User: The target is chromosome partition protein Smc from the Asgard group, possibly a single domain of it.

Target sequence: MLEEIRELLKRIDQIIDAEVRRNEDQIDDLKEKLSMFQDSEENLTSIHSQVKEITSELDTFKERSRLLQTKVNELSPLEDRNISFEEQIKKLKLQQEGYIFTIKVISKWIPSQKENIDVLVALASSSNHQSTFKSLHKETTIPAVTLKNRVMPILADNSLVEIEGEKVTLTISELED

Starting binder: MINKKLSKLSPEELELFKAAAKDLDEELEKYAKKYKDEPELIKIVKKTNFKYFIKLFSALIKQ

A model of the two together, with the target as the first chain:
Amino acid sequence: MLEEIRELLKRIDQIIDAEVRRNEDQIDDLKEKLSMFQDSEENLTSIHSQVKEITSELDTFKERSRLLQTKVNELSPLEDRNISFEEQIKKLKLQQEGYIFTIKVISKWIPSQKENIDVLVALASSSNHQSTFKSLHKETTIPAVTLKNRVMPILADNSLVEIEGEKVTLTISELED
Amino acid sequence: MINKKLSKLSPEELELFKAAAKDLDEELEKYAKKYKDEPELIKIVKKTNFKYFIKLFSALIKQ
Repeated sequence: MLEEIRELLKRIDQIIDAEVRRNEDQIDDLKEKLSMFQDSEENLTSIHSQVKEITSELDTFKERSRLLQTKVNELSPLEDRNISFEEQIKKLKLQQEGYIFTIKVISKWIPSQKENIDVLVALASSSNHQSTFKSLHKETTIPAVTLKNRVMPILADNSLVEIEGEKVTLTISELED
Repeated sequence: MINKKLSKLSPEELELFKAAAKDLDEELEKYAKKYKDEPELIKIVKKTNFKYFIKLFSALIKQ
């Protein structure tokens, strides 16, 4: 009876030791898994931080892109307008050359009108087709009295110039119909 | 309107008009050669110069 109890206690101790070892192994396995979860959590936190930084940089880039697009939208109409102005300048220059050229052809066939023709050429060559009696006298060498009393009345009466005080403006170069 | 201005010219003045118009046409052909890459612009220049010529000649020949 006493030996039977000792053997049973020895078997109980063996069962307990095996169970304790099994539990220790299970605890070690869980600790390893927990460490892997902690490492994974740290990696996810790092990735989340990187995503936040990238998102912030993307927002900054979007704002710069929007500002650049706004500048492009402002400059594009100005470029189109400049091209249109260059074509207008080219057209006006050809019309001016044609007008002076036409007057010079007429001067060969109506030489008695040289003074009137010289004033028309001077006006057509001038900025905005405008000049003054003083400038026209200097450029054409026509006496100021002749300009005032003969040349300008003839040109004005034929609607070739407009006179406003001392200012003379060519009107024929604005022709159209 | 153009026919009215021309109808006011004497036979002598009309002969001068024709001679001057021929001279203008010859000079405009020189421009046509120089600017043949822009035929639409040359058309406008020729039409405009002929209008200038009629108005200027008609005004100045009567002075």

Model: All structures here are computed, and every verdict on binding comes from prediction rather than measurement.

User: The binder edit A20M would impair recognition of the target. True?

Model: True, predicted recognition is far poorer. Ala20, in the binder's second helix, rests against the target's Trp109. Methionine also reaches Ile106 and Ile110, but binder Glu27 and Leu28 lose the target's Phe101. The longer side chain may wedge the helix out of place. The starting design remains the running best.

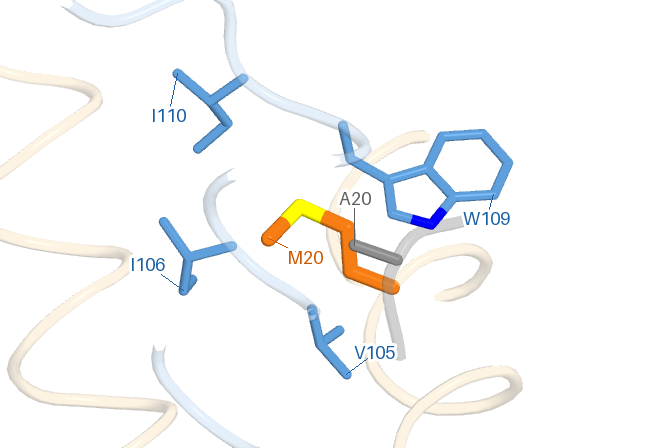
A20M beside target Ile106, Trp109 and Ile110, with the old side chain gray, the new one orange and target residues blue. In every panel, a dashed line is a polar contact in that particular model; the text goes by what most predictions agree on, which may be fewer bonds.

User: Is F53E with F57L likely to be harmful to binding?

Model: Yes, likely very harmful, and no reliable bound structure emerges. In the binder's third helix, Phe53 covers target Thr102 and Ile106, while Phe57 covers Ile106 and Ile110. Putting a charge on this mostly hydrophobic surface while shrinking the neighboring side chain could explain the loss. Neither edit is kept.

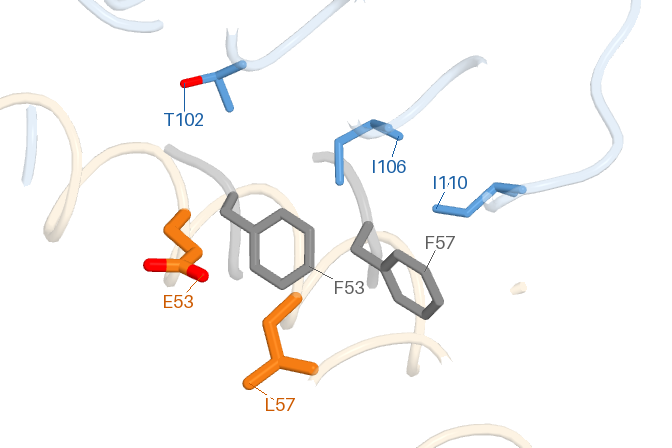
F53E and F57L near target Thr102, Ile106 and Ile110.

User: Does D23S with K51R sacrifice binding strength?

Model: No, predicted strength is about preserved. Binder Asp23 touches target Val105, forms a salt bridge with Lys108 and hydrogen-bonds to Trp109. Serine only leans on Trp109, suggesting those polar bonds are dispensable. Binder position 51 just grazes the target as either lysine or arginine. The running best stands.

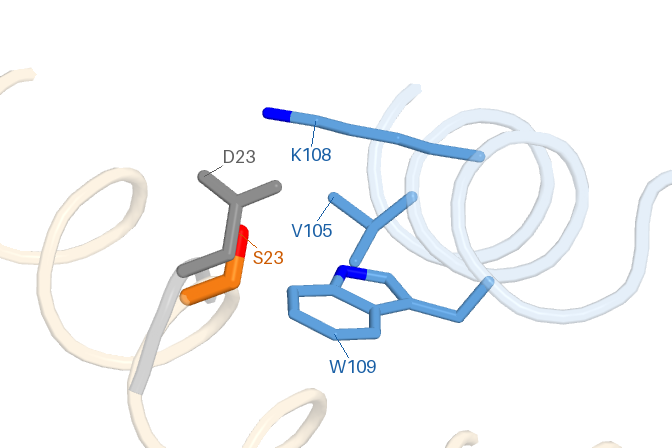
D23S with target Val105, Lys108 and Trp109.

User: Is binding preserved, improved or reduced following D23N, Y52L and F53W?

Model: Greatly reduced in the prediction, with no dependable placement of the binder. Asparagine removes the charge that pairs with target Lys108, and leucine replaces a ring lying against Tyr99, Ile172 and Leu175. Tryptophan may be too bulky over Thr102 and Ile106, though no single edit can be blamed. All three are dropped.

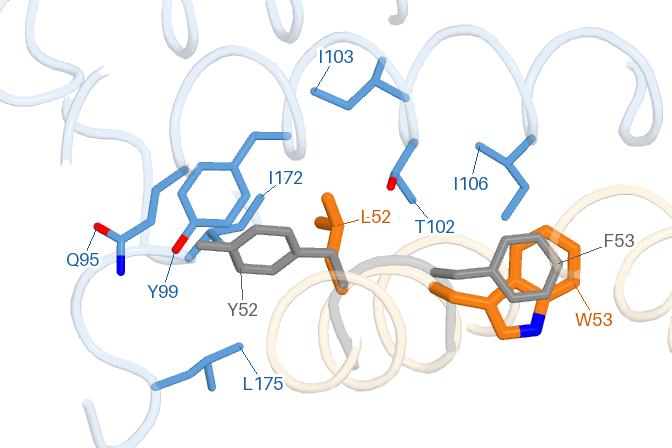
Y52L and F53W among target Tyr99, Thr102, Ile106 and Leu175.

User: Determine whether binding rises after L56V.

Model: Yes, predicted binding rises. Leu56, in the binder's third helix, touches target Tyr99, Ile103, Ile106 and Leu160, whereas valine retains only Ile106. However, binder Thr48 now meets Tyr99, and Tyr52 meets Ile103. The shorter side chain may let the helix settle more snugly. This design becomes the running best.

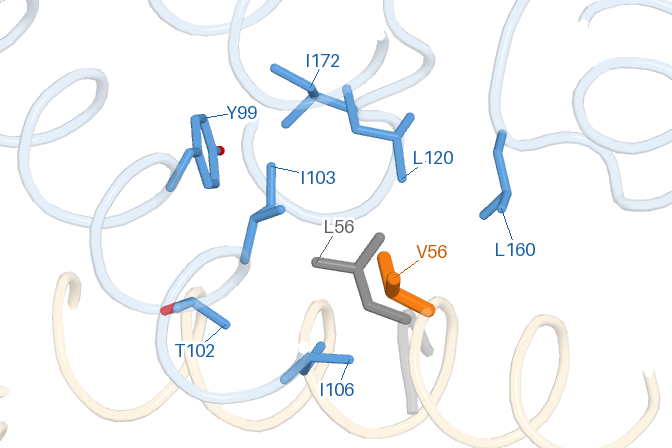
L56V facing target Tyr99, Ile103, Ile106 and Leu160.

User: Describe how the design with A20I and L28M binds compared with the running best.

Model: It is predicted to bind more weakly and is set aside. Met28 reaches target Phe101, which Leu28 no longer touches consistently. Ile20 extends from Trp109 to Ile106 and Ile110, while binder Phe57 loses Ile106 and Ile61 loses Ile110. Crowding at position 20 would fit the A20M result, although Met28 could contribute.

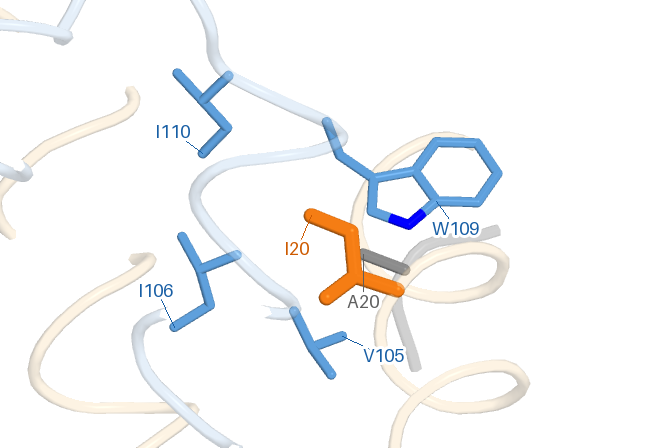
A20I next to target Ile106, Trp109 and Ile110.

User: Together, L28F and Y31F would impair recognition of the target. True?

Model: Not true; predicted recognition improves. In the binder's second helix, Phe28 settles against target Phe101. Phe31 gives up tyrosine's hydrogen bond to Glu97, but still touches Glu97 and Phe101 and adds Leu94. Binder Lys34 also gains a salt bridge to Glu97. The paired rings probably suit this hydrophobic patch, and both join the running best.

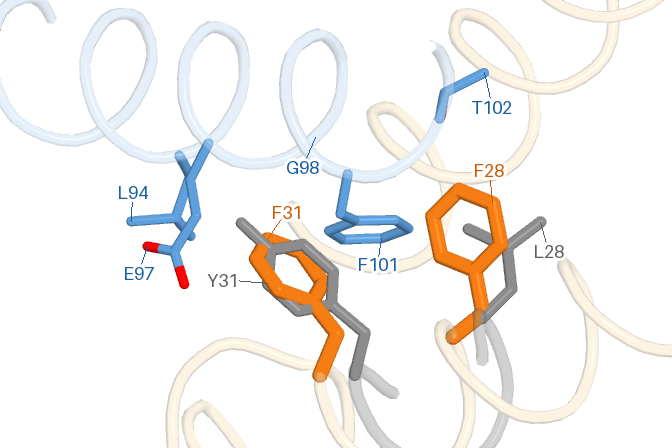
L28F and Y31F around target Leu94, Glu97 and Phe101.

User: Are D23F, A59K and L60R together likely to be harmful?

Model: Yes, likely severely so, and the model finds no convincing complex. Phenylalanine cannot make Asp23's polar bonds to target Lys108 and Trp109. Near the binder's C-terminus, Ala59 sits against target Asn158, and Leu60 against Gln113, Ile117 and Leu160. Long, charged replacements may fit poorly there. The running best is unchanged.

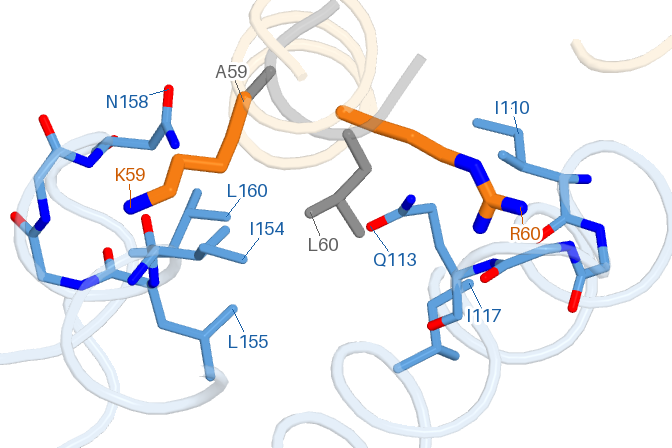
A59K and L60R, laid onto the earlier design's pose, near target Gln113, Ile117, Asn158 and Leu160.

User: Does combining F28Q, F31Y and F57W sacrifice binding strength?

Model: Yes, predicted strength falls, so none is retained. Gln28 still touches target Phe101, but with a polar side chain. Tyr31 regains the hydrogen bond to Glu97 while losing its packing against Leu94, Glu97 and Phe101. Trp57 adds Trp109 to Ile106 and Ile110. Undoing the phenylalanine pair is a plausible cause, though tryptophan's effect cannot be separated.

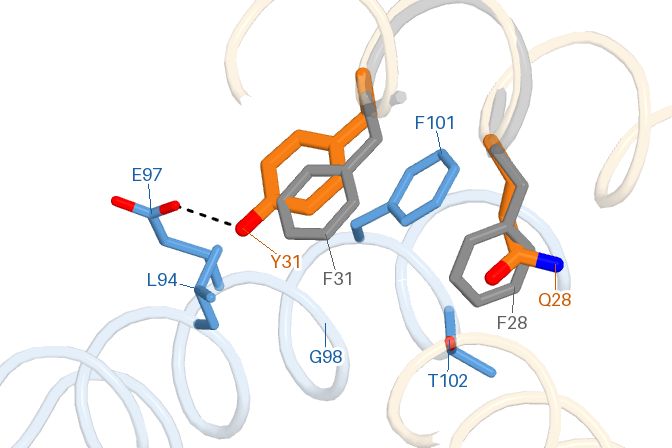
F28Q and F31Y by target Leu94, Glu97 and Phe101.

User: Following L16I and A19W, is binding preserved, improved or reduced?

Model: Roughly preserved, by prediction. Binder Leu16 only brushes target Trp109, and isoleucine lies more fully against it. Position 19 touches just Trp109 whether it is alanine or tryptophan, so the extra bulk finds no new partner. The running best stays.

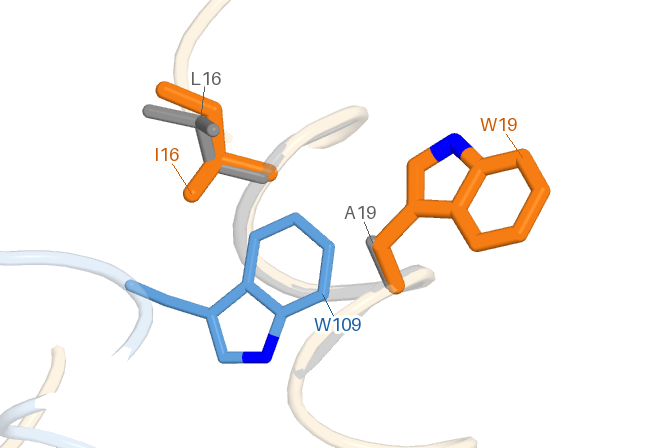
L16I and A19W alongside target Trp109.

User: Determine whether binding rises after D23H, V45I and Y52L.

Model: Yes, it is predicted to rise, and all three enter the running best. His23 trades the salt bridge with target Lys108 for packing against it, keeping Val105 and the Trp109 hydrogen bond. Ile45 touches Leu94 and Gln95, as valine does. Leu52 keeps Tyr99 and Ile103 and adds Leu175, while binder Lys55 gains a hydrogen bond to the backbone of target Thr171. The third helix may fit better, but the credit belongs to the group.

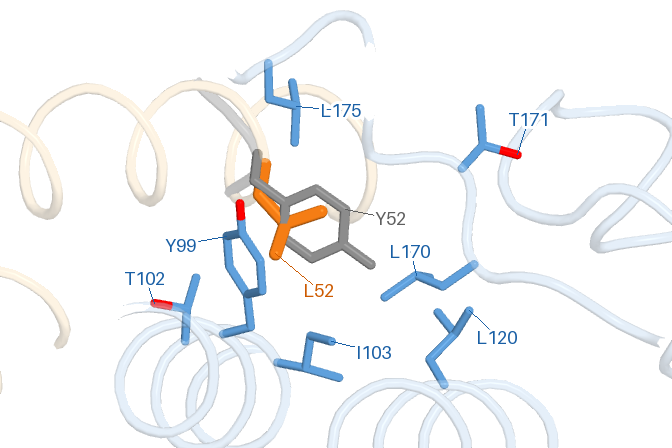
Y52L amid target Tyr99, Ile103, Thr171 and Leu175.

User: How does the Y35F design bind compared with the running best?

Model: About equally well in the prediction. Tyr35, in a binder loop, touches target Leu94 and hydrogen-bonds to Glu97. Phenylalanine keeps only Leu94, so the hydroxyl appears to add little overall. Tyr35 stays in the running best.

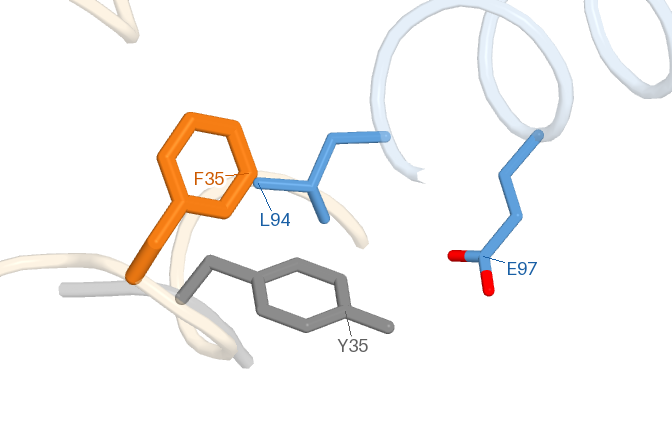
Y35F with target Leu94 and Glu97.

User: F31M, E38I and I61W would impair recognition of the target. True?

Model: True, predicted recognition is impaired. Met31 keeps target Glu97 and Phe101 but loses Leu94. Ile38 forfeits glutamate's salt bridge to Lys90, and Trp61 scarcely reaches Ile110, which isoleucine packs against. Binder Lys34 and Tyr35 also release Glu97. Both ends of the interface seem to loosen, and the edits are discarded.

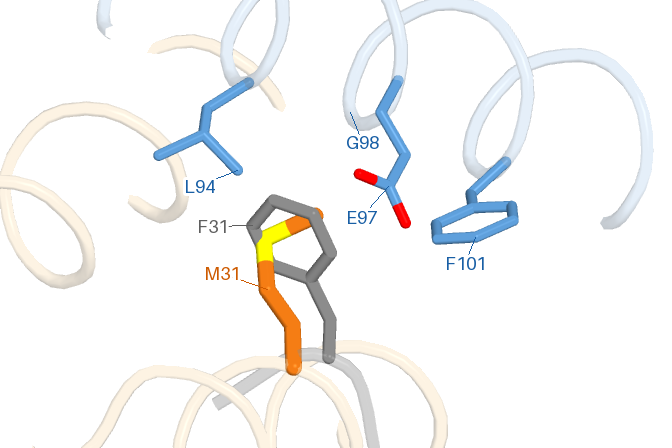
F31M near target Leu94, Glu97 and Phe101.

User: Is H23D with I44E likely to be harmful to binding?

Model: No, likely neutral. Asp23 restores the salt bridge with target Lys108, and Glu44 forms one with Lys91, where isoleucine has no consistent contact. Exposed charge pairs often gain little because water competes for them, which may apply here. Neither edit is carried forward.

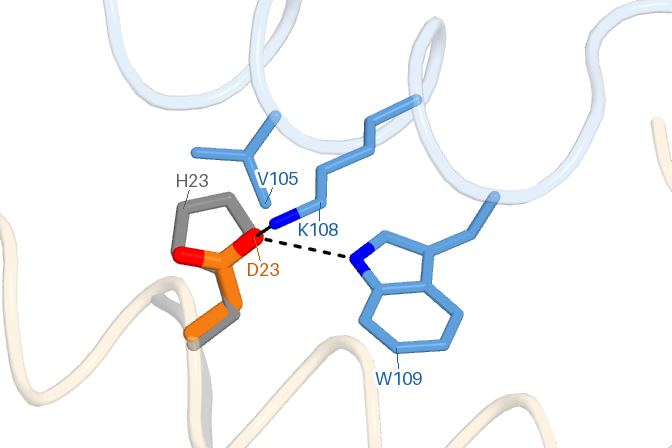
H23D beside target Val105, Lys108 and Trp109.

User: Do L16Y, F31L and F57D sacrifice binding strength?

Model: Yes, the predicted loss is large, with no trustworthy bound arrangement. Tyrosine adds bulk beside target Trp109, and leucine removes the ring spanning Leu94, Glu97 and Phe101. Aspartate would bring a charge against hydrophobic Ile106 and Ile110, a chemically plausible but unproven culprit. The running best holds.

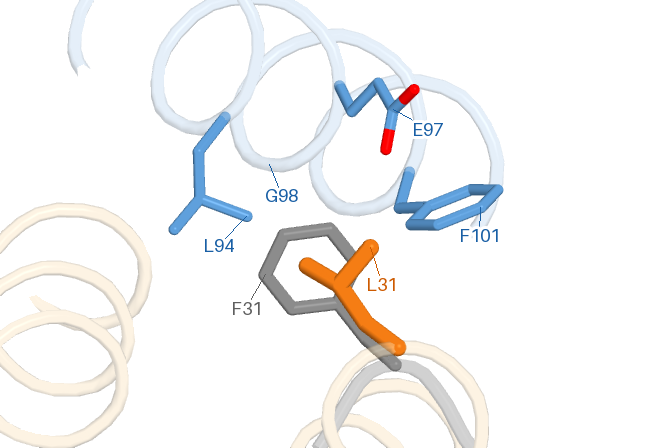
F31L by target Leu94, Glu97 and Phe101.

User: Is binding preserved, improved or reduced following L41A and K55Y?

Model: Reduced, according to the prediction. Binder Leu41 lies against target Lys91 and Leu94, while alanine hardly reaches Leu94. Binder Lys55 hydrogen-bonds to the backbone of Ser159 and Thr171, touches Leu160 and pairs with Glu174. Tyrosine exchanges all that for contact with Leu175. Either loss could matter, and both edits are dropped.

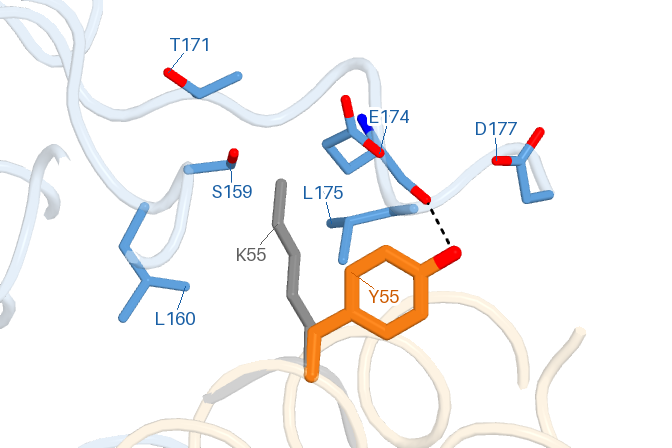
K55Y among target Ser159, Leu160, Thr171, Glu174 and Leu175.

User: Determine whether binding rises after A19M.

Model: No, predicted binding stays about flat. Like alanine and tryptophan at this binder position, methionine touches only target Trp109, suggesting that size matters little here. Ala19 is kept.

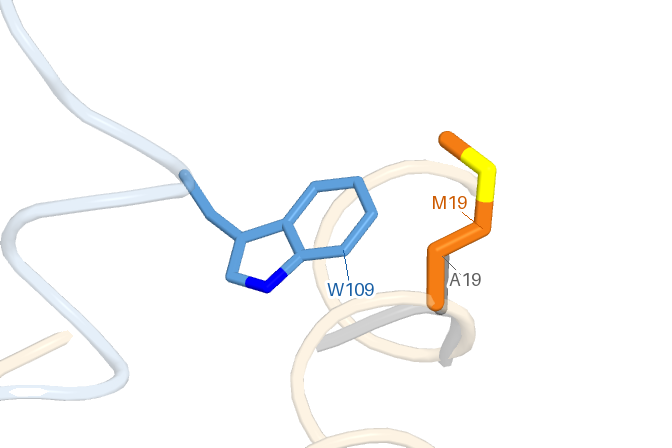
A19M against target Trp109.

User: Which design is best overall?

Model: The one carrying D23H, L28F, Y31F, V45I, Y52L and L56V. It is predicted to bind far better than the start, with a confidently modelled interface.

Its sequence: MINKKLSKLSPEELELFKAAAKHLDEEFEKFAKKYKDEPELIKIIKKTNFKLFIKVFSALIKQ

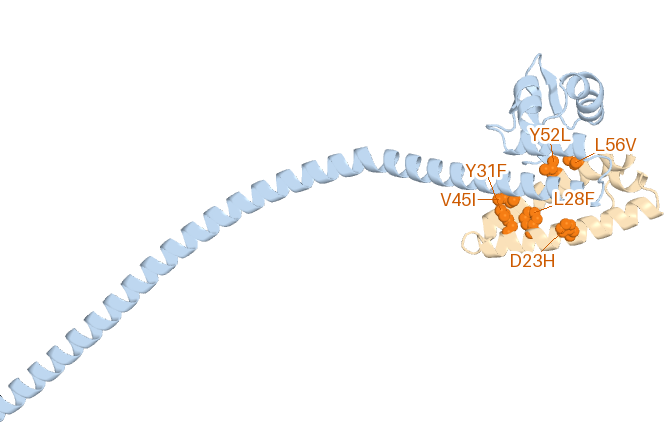
The final complex, with the target pale blue, the binder pale orange and side chains that differ from the start as orange spheres.

User: What does this target want from a binder?

Model: The predictions favor two helices covering the target's largely hydrophobic stretch from Leu94 to Ile110. On the binder's second helix, they favor phenylalanines at 28 and 31 around target Phe101, and a small alanine at 20 against Trp109. Positions 19 and 23 seem more tolerant.

On the third helix, they favor phenylalanines at 53 and 57 around target Ile106, a compact valine at 56, and aliphatic side chains at 41, 45, 52, 60 and 61. Binder Lys55 supplies polar bonds to the target's backbone and Glu174, and Lys34 and Glu38 pair with target Glu97 and Lys90. Apart from Ala20 and Val56, these preferences rest on combined edits or modelled contacts.

The predictions argue against bulk at binder position 20 and, less directly, against charges at 53, 57 or 60. Added salt bridges at the rim bring no evident gain, and a side chain that touches more of the target does not necessarily fit it better.